Student: What surface does the binder cover on this target, the TRAM domain of the ribosomal protein uS12 methylthiotransferase RimO from Saccharophagus degradans?

The target sequence: KQKVGYEMDVIIDSIDGDIATGRTYADAPEIDGVVTFSGAAGMKVGEFSAVEITGSDDYDLTGIAVE

The starting 94-residue minibinder: SSVSMNQAMNVIKEDASDAKTMGEIFNKFFSGNERVLNRVISSEKKMSAATTMITFMYKKKLEKEGKSEKEIERMAEQFEKDAKKVFAKLKSLQ

Predicted complex (target, then binder):
């Protein structure tokens, strides 16, 4: 997918320590999958985080928080 | 200079105790994207975050294999040590 290598805004659905999962709000909600990313310590469910997308697998994305 | 995915796989072969599994996870995490790899290894923050993420992926793999919590903790600790060595070496090749 073209998302690898890009930063995306991810709304956080869950956090466990430094790992969070969330969703992107790209152009069409039904095509966005779950993003799992690290660097989430101190963030809250419901916040948006900028995430660099490192990989993709079908609809699921992996990444790391930008800041 | 940029580090290739082949160079990364060679470092993994030398420095990781479970090189096959680490190689698979590196390929999955980076999706073969050398630009992302090089951006990650250029930043201590990003290397640390990448290490955390690939260790999480490894733990999930072990859970699916039915490993006990104690085994997962031990194996993940070693994986994380190896990943830190691998990333440090890759940065040195840049």
């Amino acid at each position: 997918k073209q998302k690898v290598g890009y930063e995306m805004d991810v709304i956080i659905d869950s956090i466990d320590g430094d790992i969070a999962t969330g969703r992107t709000y790209a152009d069409a909600p039904e095509i966005d999958g779950v993003v799992t990313f690290s660097g989430a310590a101190g963030m809250k469910v419901g916040e948006f985080s900028a995430v660099e997308i490192t990989g993709s697998d079908d609809y699921d994305l992996t990444g790391i928080a930008v800041e | 200079s940029s580090v290739s995915m082949n160079q990364a796989m060679n470092v993994i072969k030398e420095d990781a105790s479970d090189a096959k599994t680490m190689g698979e996870i590196f390929n999955k995490f980076f999706s073969g994207n050398e630009r992302v790899l090089n951006r990650v290894i250029s930043s201590e923050k990003k290397m640390s975050a990448a290490t955390t993420m690939i260790t999480f992926m490894y733990k999930k793999k072990l859970e699916k294999e039915g490993k006990s919590e104690k085994e997962i903790e031990r194996m993940a600790e070693q994986f994380e040590k190896d990943a830190k060595k691998v990333f440090a070496k890759l940065k040195s090749l840049q």

Tutor: It covers mostly strands, including target Thr36 to Ser38, Glu52 to Asp57 and Thr62 to Ile64, using helices 2, 3 and 4 and a loop. All structures and binding outcomes here are computed, not measured. Each mutant alters the current lead, meaning the best binder so far.

Student: Binder Lys45, in helix 4, only grazes target Glu67. Would ordering K45R give me a better binder?

Tutor: Yes, a better one is predicted, and it becomes the current lead. Arg45 hydrogen-bonds to the backbone of target Ala65 and Val66, probably because its broad guanidinium group offers several donors to exposed carbonyls. Target Ile64 also trades contact with binder Lys46 for Phe29.

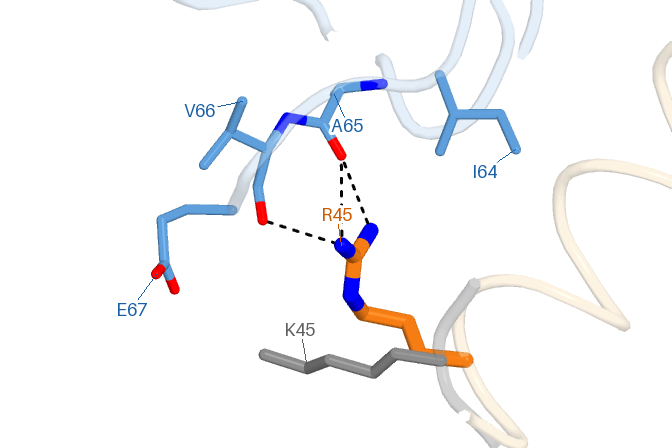
K45R near target Ile64, Ala65, Val66 and Glu67, with the old side chain gray, the new one orange and target residues blue. Throughout, dashed lines are the polar contacts of just the one model drawn; the description keeps to bonds found in a majority of the models.

Student: Binder Arg74, in helix 5, has no steady target contact. Does R74K improve binding, or is it a liability?

Tutor: Neither; it's predicted to be neutral, so the lead stays. Lysine keeps the charge and likewise makes no lasting contact.

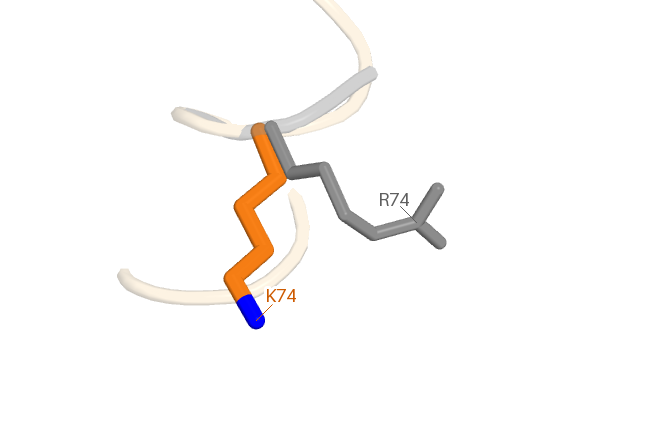
R74K, with no target residue close enough to draw.

Student: Its neighbor Met75 is also off the interface. Is M75R an upgrade?

Tutor: No, a predicted sidegrade, and it isn't kept. Arg75 finds no partner, so the added charge is presumably too remote to matter.

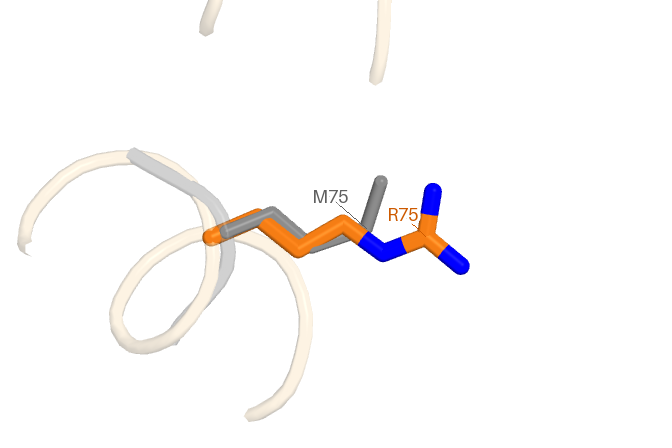
M75R, with no target residue within drawing range.

Student: Binder Phe29, in helix 2, rests against target Thr54, Thr62 and Ile64, with backbone hydrogen bonds to Thr54 and Gly55. Binder Ser31, in the loop, bonds to the backbone of target Ser56. Is the F29N, S31H mutant predicted to be the better binder?

Tutor: No, predicted far worse. Asn29 hydrogen-bonds to target Thr54 and Thr62, but the ring's packing is gone and His31 holds nothing steadily. Binder Lys28 gains a backbone bond to target Ser56, while binder Arg39 loses its bond to target Gly5. This pair alone can't tell us which mutation is responsible.

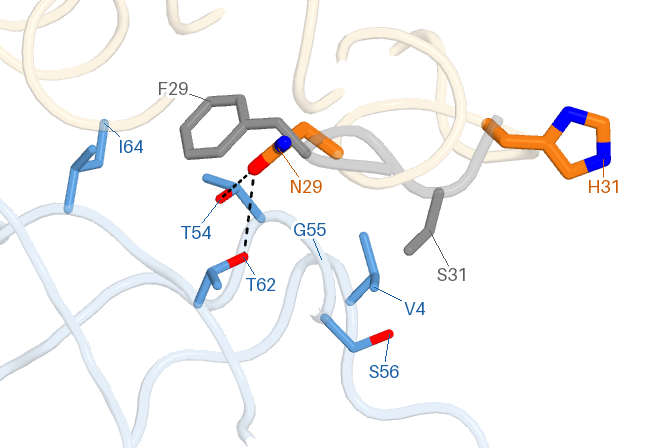
F29N and S31H near target Val4, Thr54, Gly55, Ser56, Thr62 and Ile64.

Student: Next come S31G, K46L and M53V. Ser31 has that loop bond; in helix 4, Lys46 forms a salt bridge with target Glu52, and Met53 lies on target Thr36, Phe37 and Thr62. Gain, loss or no change?

Tutor: A large predicted loss, with no reliable bound arrangement. Removing a hydroxyl, a charge and a long nonpolar side chain could each contribute.

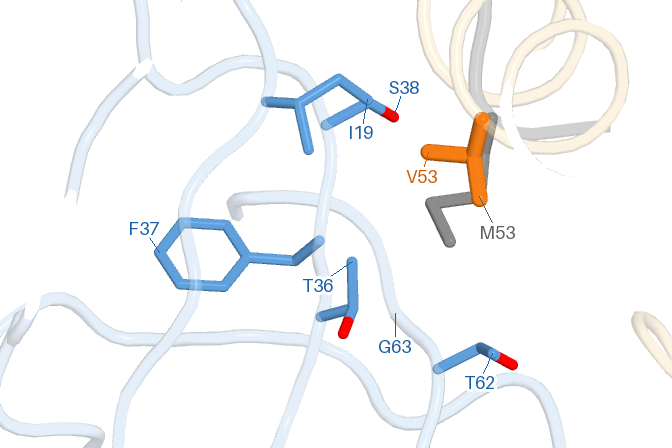
M53V overlaid on the lead's pose, near target Thr36, Phe37, Ser38 and Thr62.

Student: Would ordering S31D alone, replacing the serine that bonds to target Ser56, give me a better binder?

Tutor: No, it's predicted to be much worse, and its placement becomes uncertain. Together with the histidine and glycine mutants, this suggests that the loop suits a small, neutral hydroxyl. Aspartate may also be repelled by the acidic stretch around target Asp57.

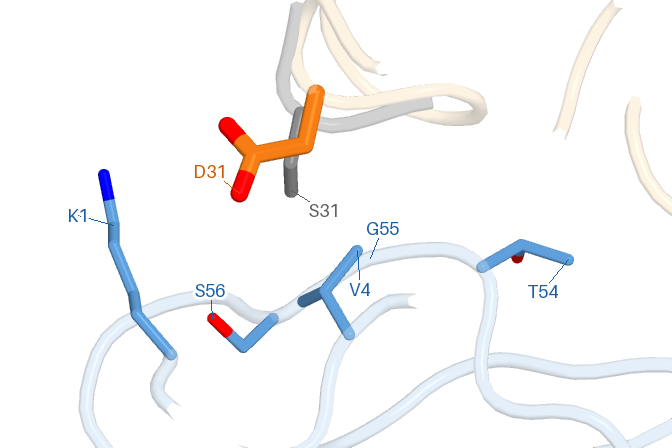
S31D near target Val4, Thr54, Gly55 and Ser56.

Student: Take F29N, S48R and A49L. Phe29 sits on target Thr54, Thr62 and Ile64. In helix 4, Ser48 has no stable partner, while Ala49 touches target Ile64 and bonds through its backbone to target Ser38. Improvement or liability?

Tutor: A predicted improvement, and all three enter the current lead. Leu49 keeps the bond and spreads over target Ser38, Gly39 and Ile64. Asn29 bonds to target Thr54 and Thr62 and touches Gly55, while Arg48 stays free. Binder Asn33 and Val36 gain contacts with target Val4, and binder Lys28 replaces Ser31 in bonding to target Ser56, so that serine's bond can't be its whole role. Leucine's extra coverage may help, but it isn't isolated. Asn29 is evidently tolerated, which casts suspicion on His31 earlier.

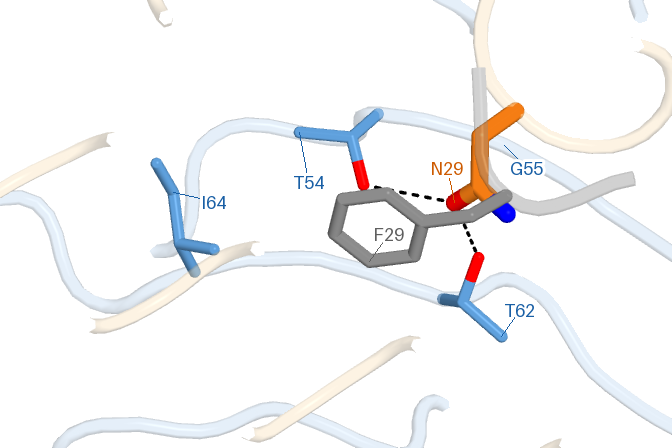
F29N near target Thr54, Gly55, Thr62 and Ile64.

Student: Binder Val36, in helix 3, nestles against target Val4 and Thr54. Binder Lys46 pairs with target Glu52 and now touches Ile64 again. Is V36P with K46F an upgrade?

Tutor: No, a steep predicted downgrade. Pro36 touches target Val4, Gly5 and Thr54, and Phe46 meets target Ile64 and Val66, but the salt bridge is gone. Binder Arg39 exchanges its bond to target Gly5 for a salt bridge with Glu7. The lost charge at 46, or proline straining the helix, may outweigh the added packing.

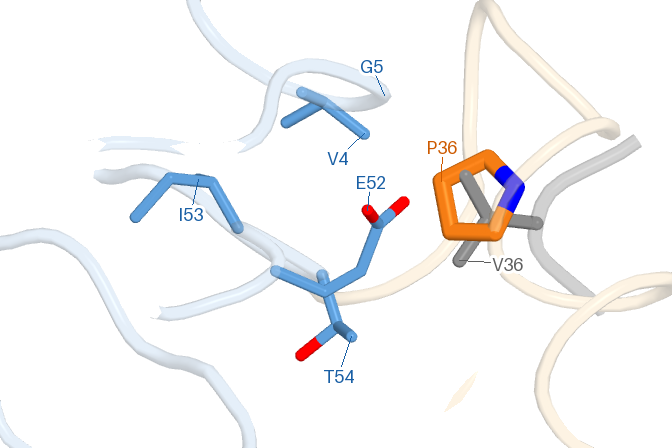
V36P near target Val4, Gly5, Glu52, Ile53 and Thr54.

Student: Arg74 still has no target partner in this lead. Is R74K predicted to be better here?

Tutor: No, predicted comparable, so arginine stays. Lys74 again remains clear of the interface.

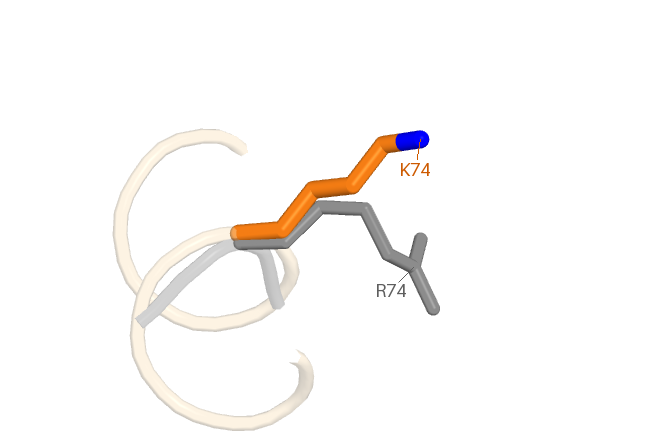
R74K, with no target residue near enough to show.

Student: Binder Ala16 is in a loop without steady target contact, and Asn29 bonds to target Thr54 and Thr62. Gain, loss or no change from A16S with N29L?

Tutor: A predicted gain, giving a new current lead. Leu29 uses its backbone to bond to target Thr54, Gly55 and Thr62, and Ser16 stays out of contact. Binder Ser31 takes back the bond to target Ser56 from Lys28, binder Met53 adds target Ser38, and binder Asn33 loses its bond to target Val4. Leucine, which favors helices, may position the backbone well, though Ser16 could contribute indirectly.

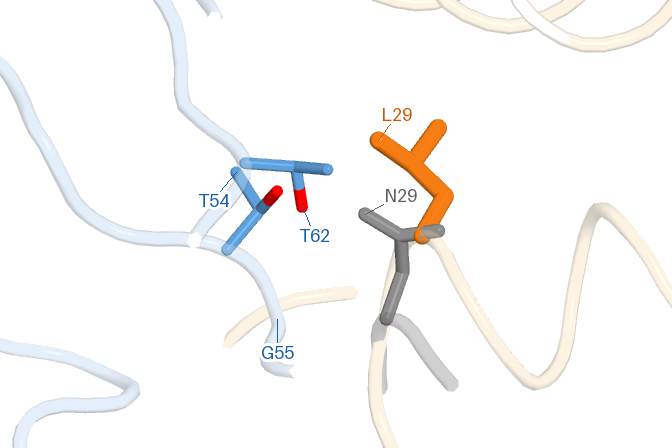
N29L near target Thr54, Gly55 and Thr62.

Student: Binder Phe30, in helix 2, just brushes target Val4, Thr54 and Gly55. Arg39, in helix 3, holds target Gly5 and Glu52, and Leu49 covers target Ser38, Gly39 and Ile64. Would ordering F30R, R39F and L49F together give me a better binder?

Tutor: No, the prediction is far worse, with no convincing complex. Phe39 can't supply arginine's salt bridge or side-chain hydrogen bond, Phe49 may crowd the surface, and Arg30 may disturb the binder's own packing. Their effects can't be separated.

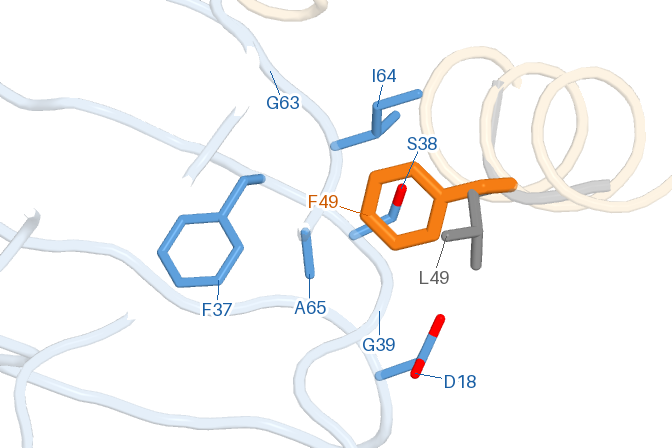
L49F overlaid on the lead's pose, near target Phe37, Ser38, Gly39 and Ile64.

Student: Binder Phe56, in helix 4, leans on target Ile19 and Thr36. Does F56Y help or hurt?

Tutor: Neither, by the prediction, and phenylalanine stays. Tyr56 touches the same two residues, so the ring seems to do the work and the hydroxyl adds little.

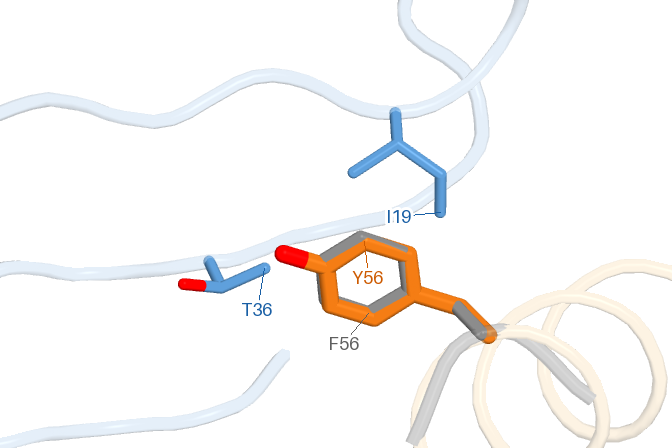
F56Y beside target Ile19 and Thr36.

Student: Now R39N, R45L and A50G. Arg39 holds target Gly5 and Glu52, Arg45 binds target Ala65 and Val66 and touches Glu67, and Ala50, in helix 4, skims target Ser38 and Ile64. An upgrade?

Tutor: No, a major predicted downgrade, without a dependable pose. Two long, positive hydrogen-bond donors disappear opposite an acidic surface, and glycine may loosen the helix. Any of these could matter.

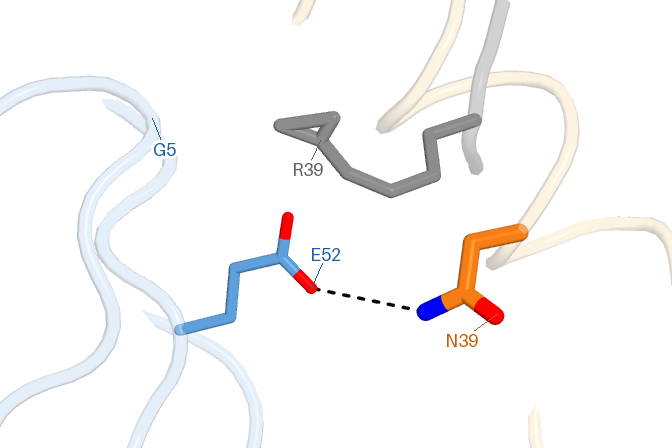
R39N near target Gly5 and Glu52.

Student: Leu29 makes its backbone bonds to target Thr54, Gly55 and Thr62, Phe30 has only slight contact, and binder Thr52, in helix 4, meets target Ile19 and Ser38. Is the L29P, F30D, T52Q mutant predicted to be better?

Tutor: No, predicted much worse, and the model can't place it with confidence. Proline may distort the bonding backbone, aspartate replaces a ring with negative charge, and glutamine may fit poorly. None is tested alone.

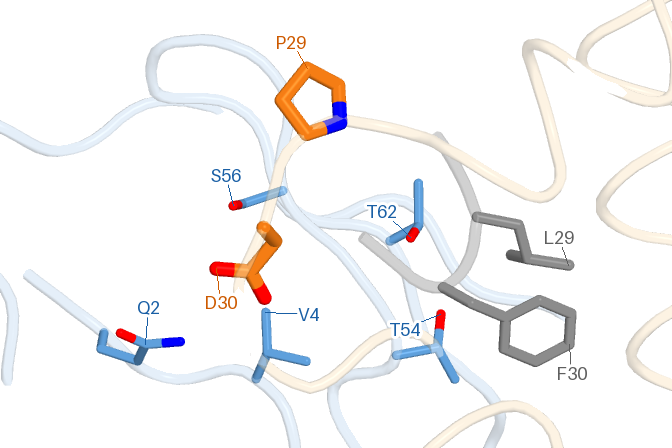
L29P and F30D overlaid on the lead's pose, near target Val4, Thr54, Ser56 and Thr62.

Student: Binder Val36 now rests on target Thr54, and binder Phe56 on target Ile19 and Thr36. Gain, loss or no change from V36Y with F56M?

Tutor: A heavy predicted loss, leaving no trustworthy binding geometry. Tyrosine may be too bulky for valine's place, or methionine may be a poor substitute for the flat ring.

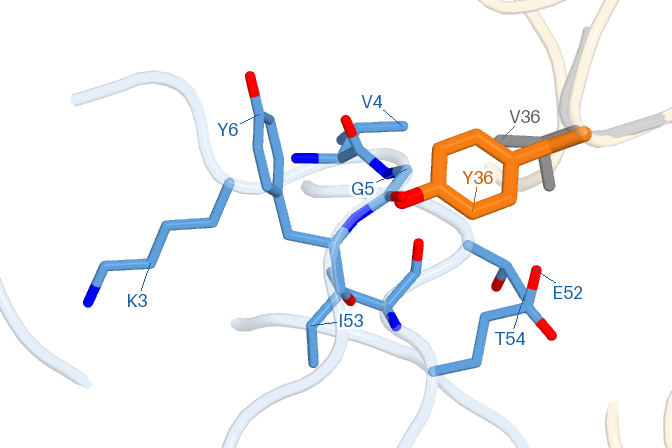
V36Y overlaid on the lead's pose, near target Val4, Gly5, Glu52 and Thr54.

Student: Phe30 makes only glancing contact with target Val4, Thr54 and Gly55. Would ordering F30Y give me a better binder?

Tutor: No, a far worse one is predicted, with no well-defined complex. Such faint contacts don't explain that. Since the arginine and aspartate mutants also fare badly, the position may need a wholly nonpolar side chain to support the binder's fold.

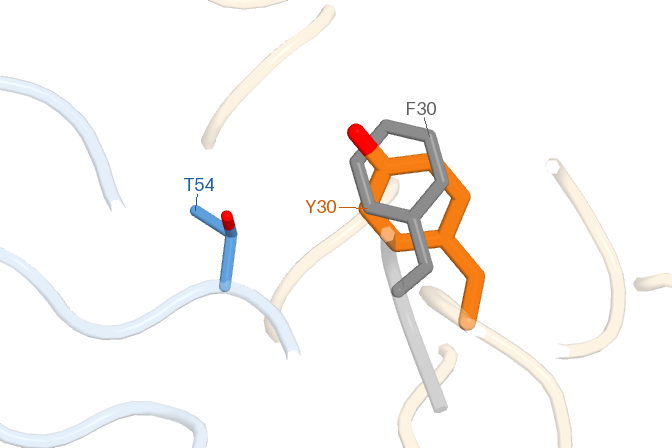
F30Y near target Thr54.

Student: Which design comes out best overall?

Tutor: The one carrying A16S, F29L, K45R, S48R and A49L. It is predicted to bind far better than the starting design, with a confidently modelled interface.

Its sequence: SSVSMNQAMNVIKEDSSDAKTMGEIFNKLFSGNERVLNRVISSERKMRLATTMITFMYKKKLEKEGKSEKEIERMAEQFEKDAKKVFAKLKSLQ

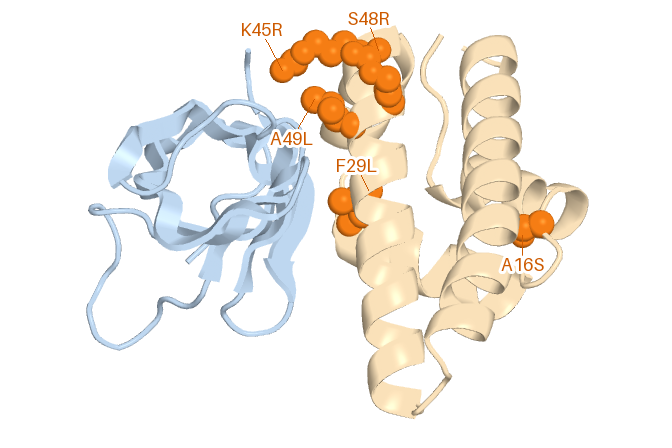
The final complex, with the target pale blue, the binder pale orange and side chains that differ from the start as orange spheres.

Student: So what does this target want from a binder?

Tutor: The predictions favor nonpolar coverage of its strands, bordered by positive side chains. Binder Leu49, Thr52, Met53 and an aromatic ring at 56 cover the patch around target Ile19, Thr36 to Gly39, Thr62 and Ile64. Binder Arg39 and Lys46 pair with target Glu52, and binder Arg45 reaches the backbone of target Ala65 and Val66. Along target Thr54 to Ser56, the favored arrangement is backbone bonding from binder Leu29, a small neutral serine at 31 and a compact valine at 36.

The clearest changes to avoid are aspartate at binder position 31 and tyrosine at 30, each predicted to be very costly alone. Removing the positive charges at 39 and 46, or putting proline or glycine into the interface helices, also looks unfavorable, though that evidence comes from combined mutations. The substitutions at 74 and 75, away from the target, make little predicted difference.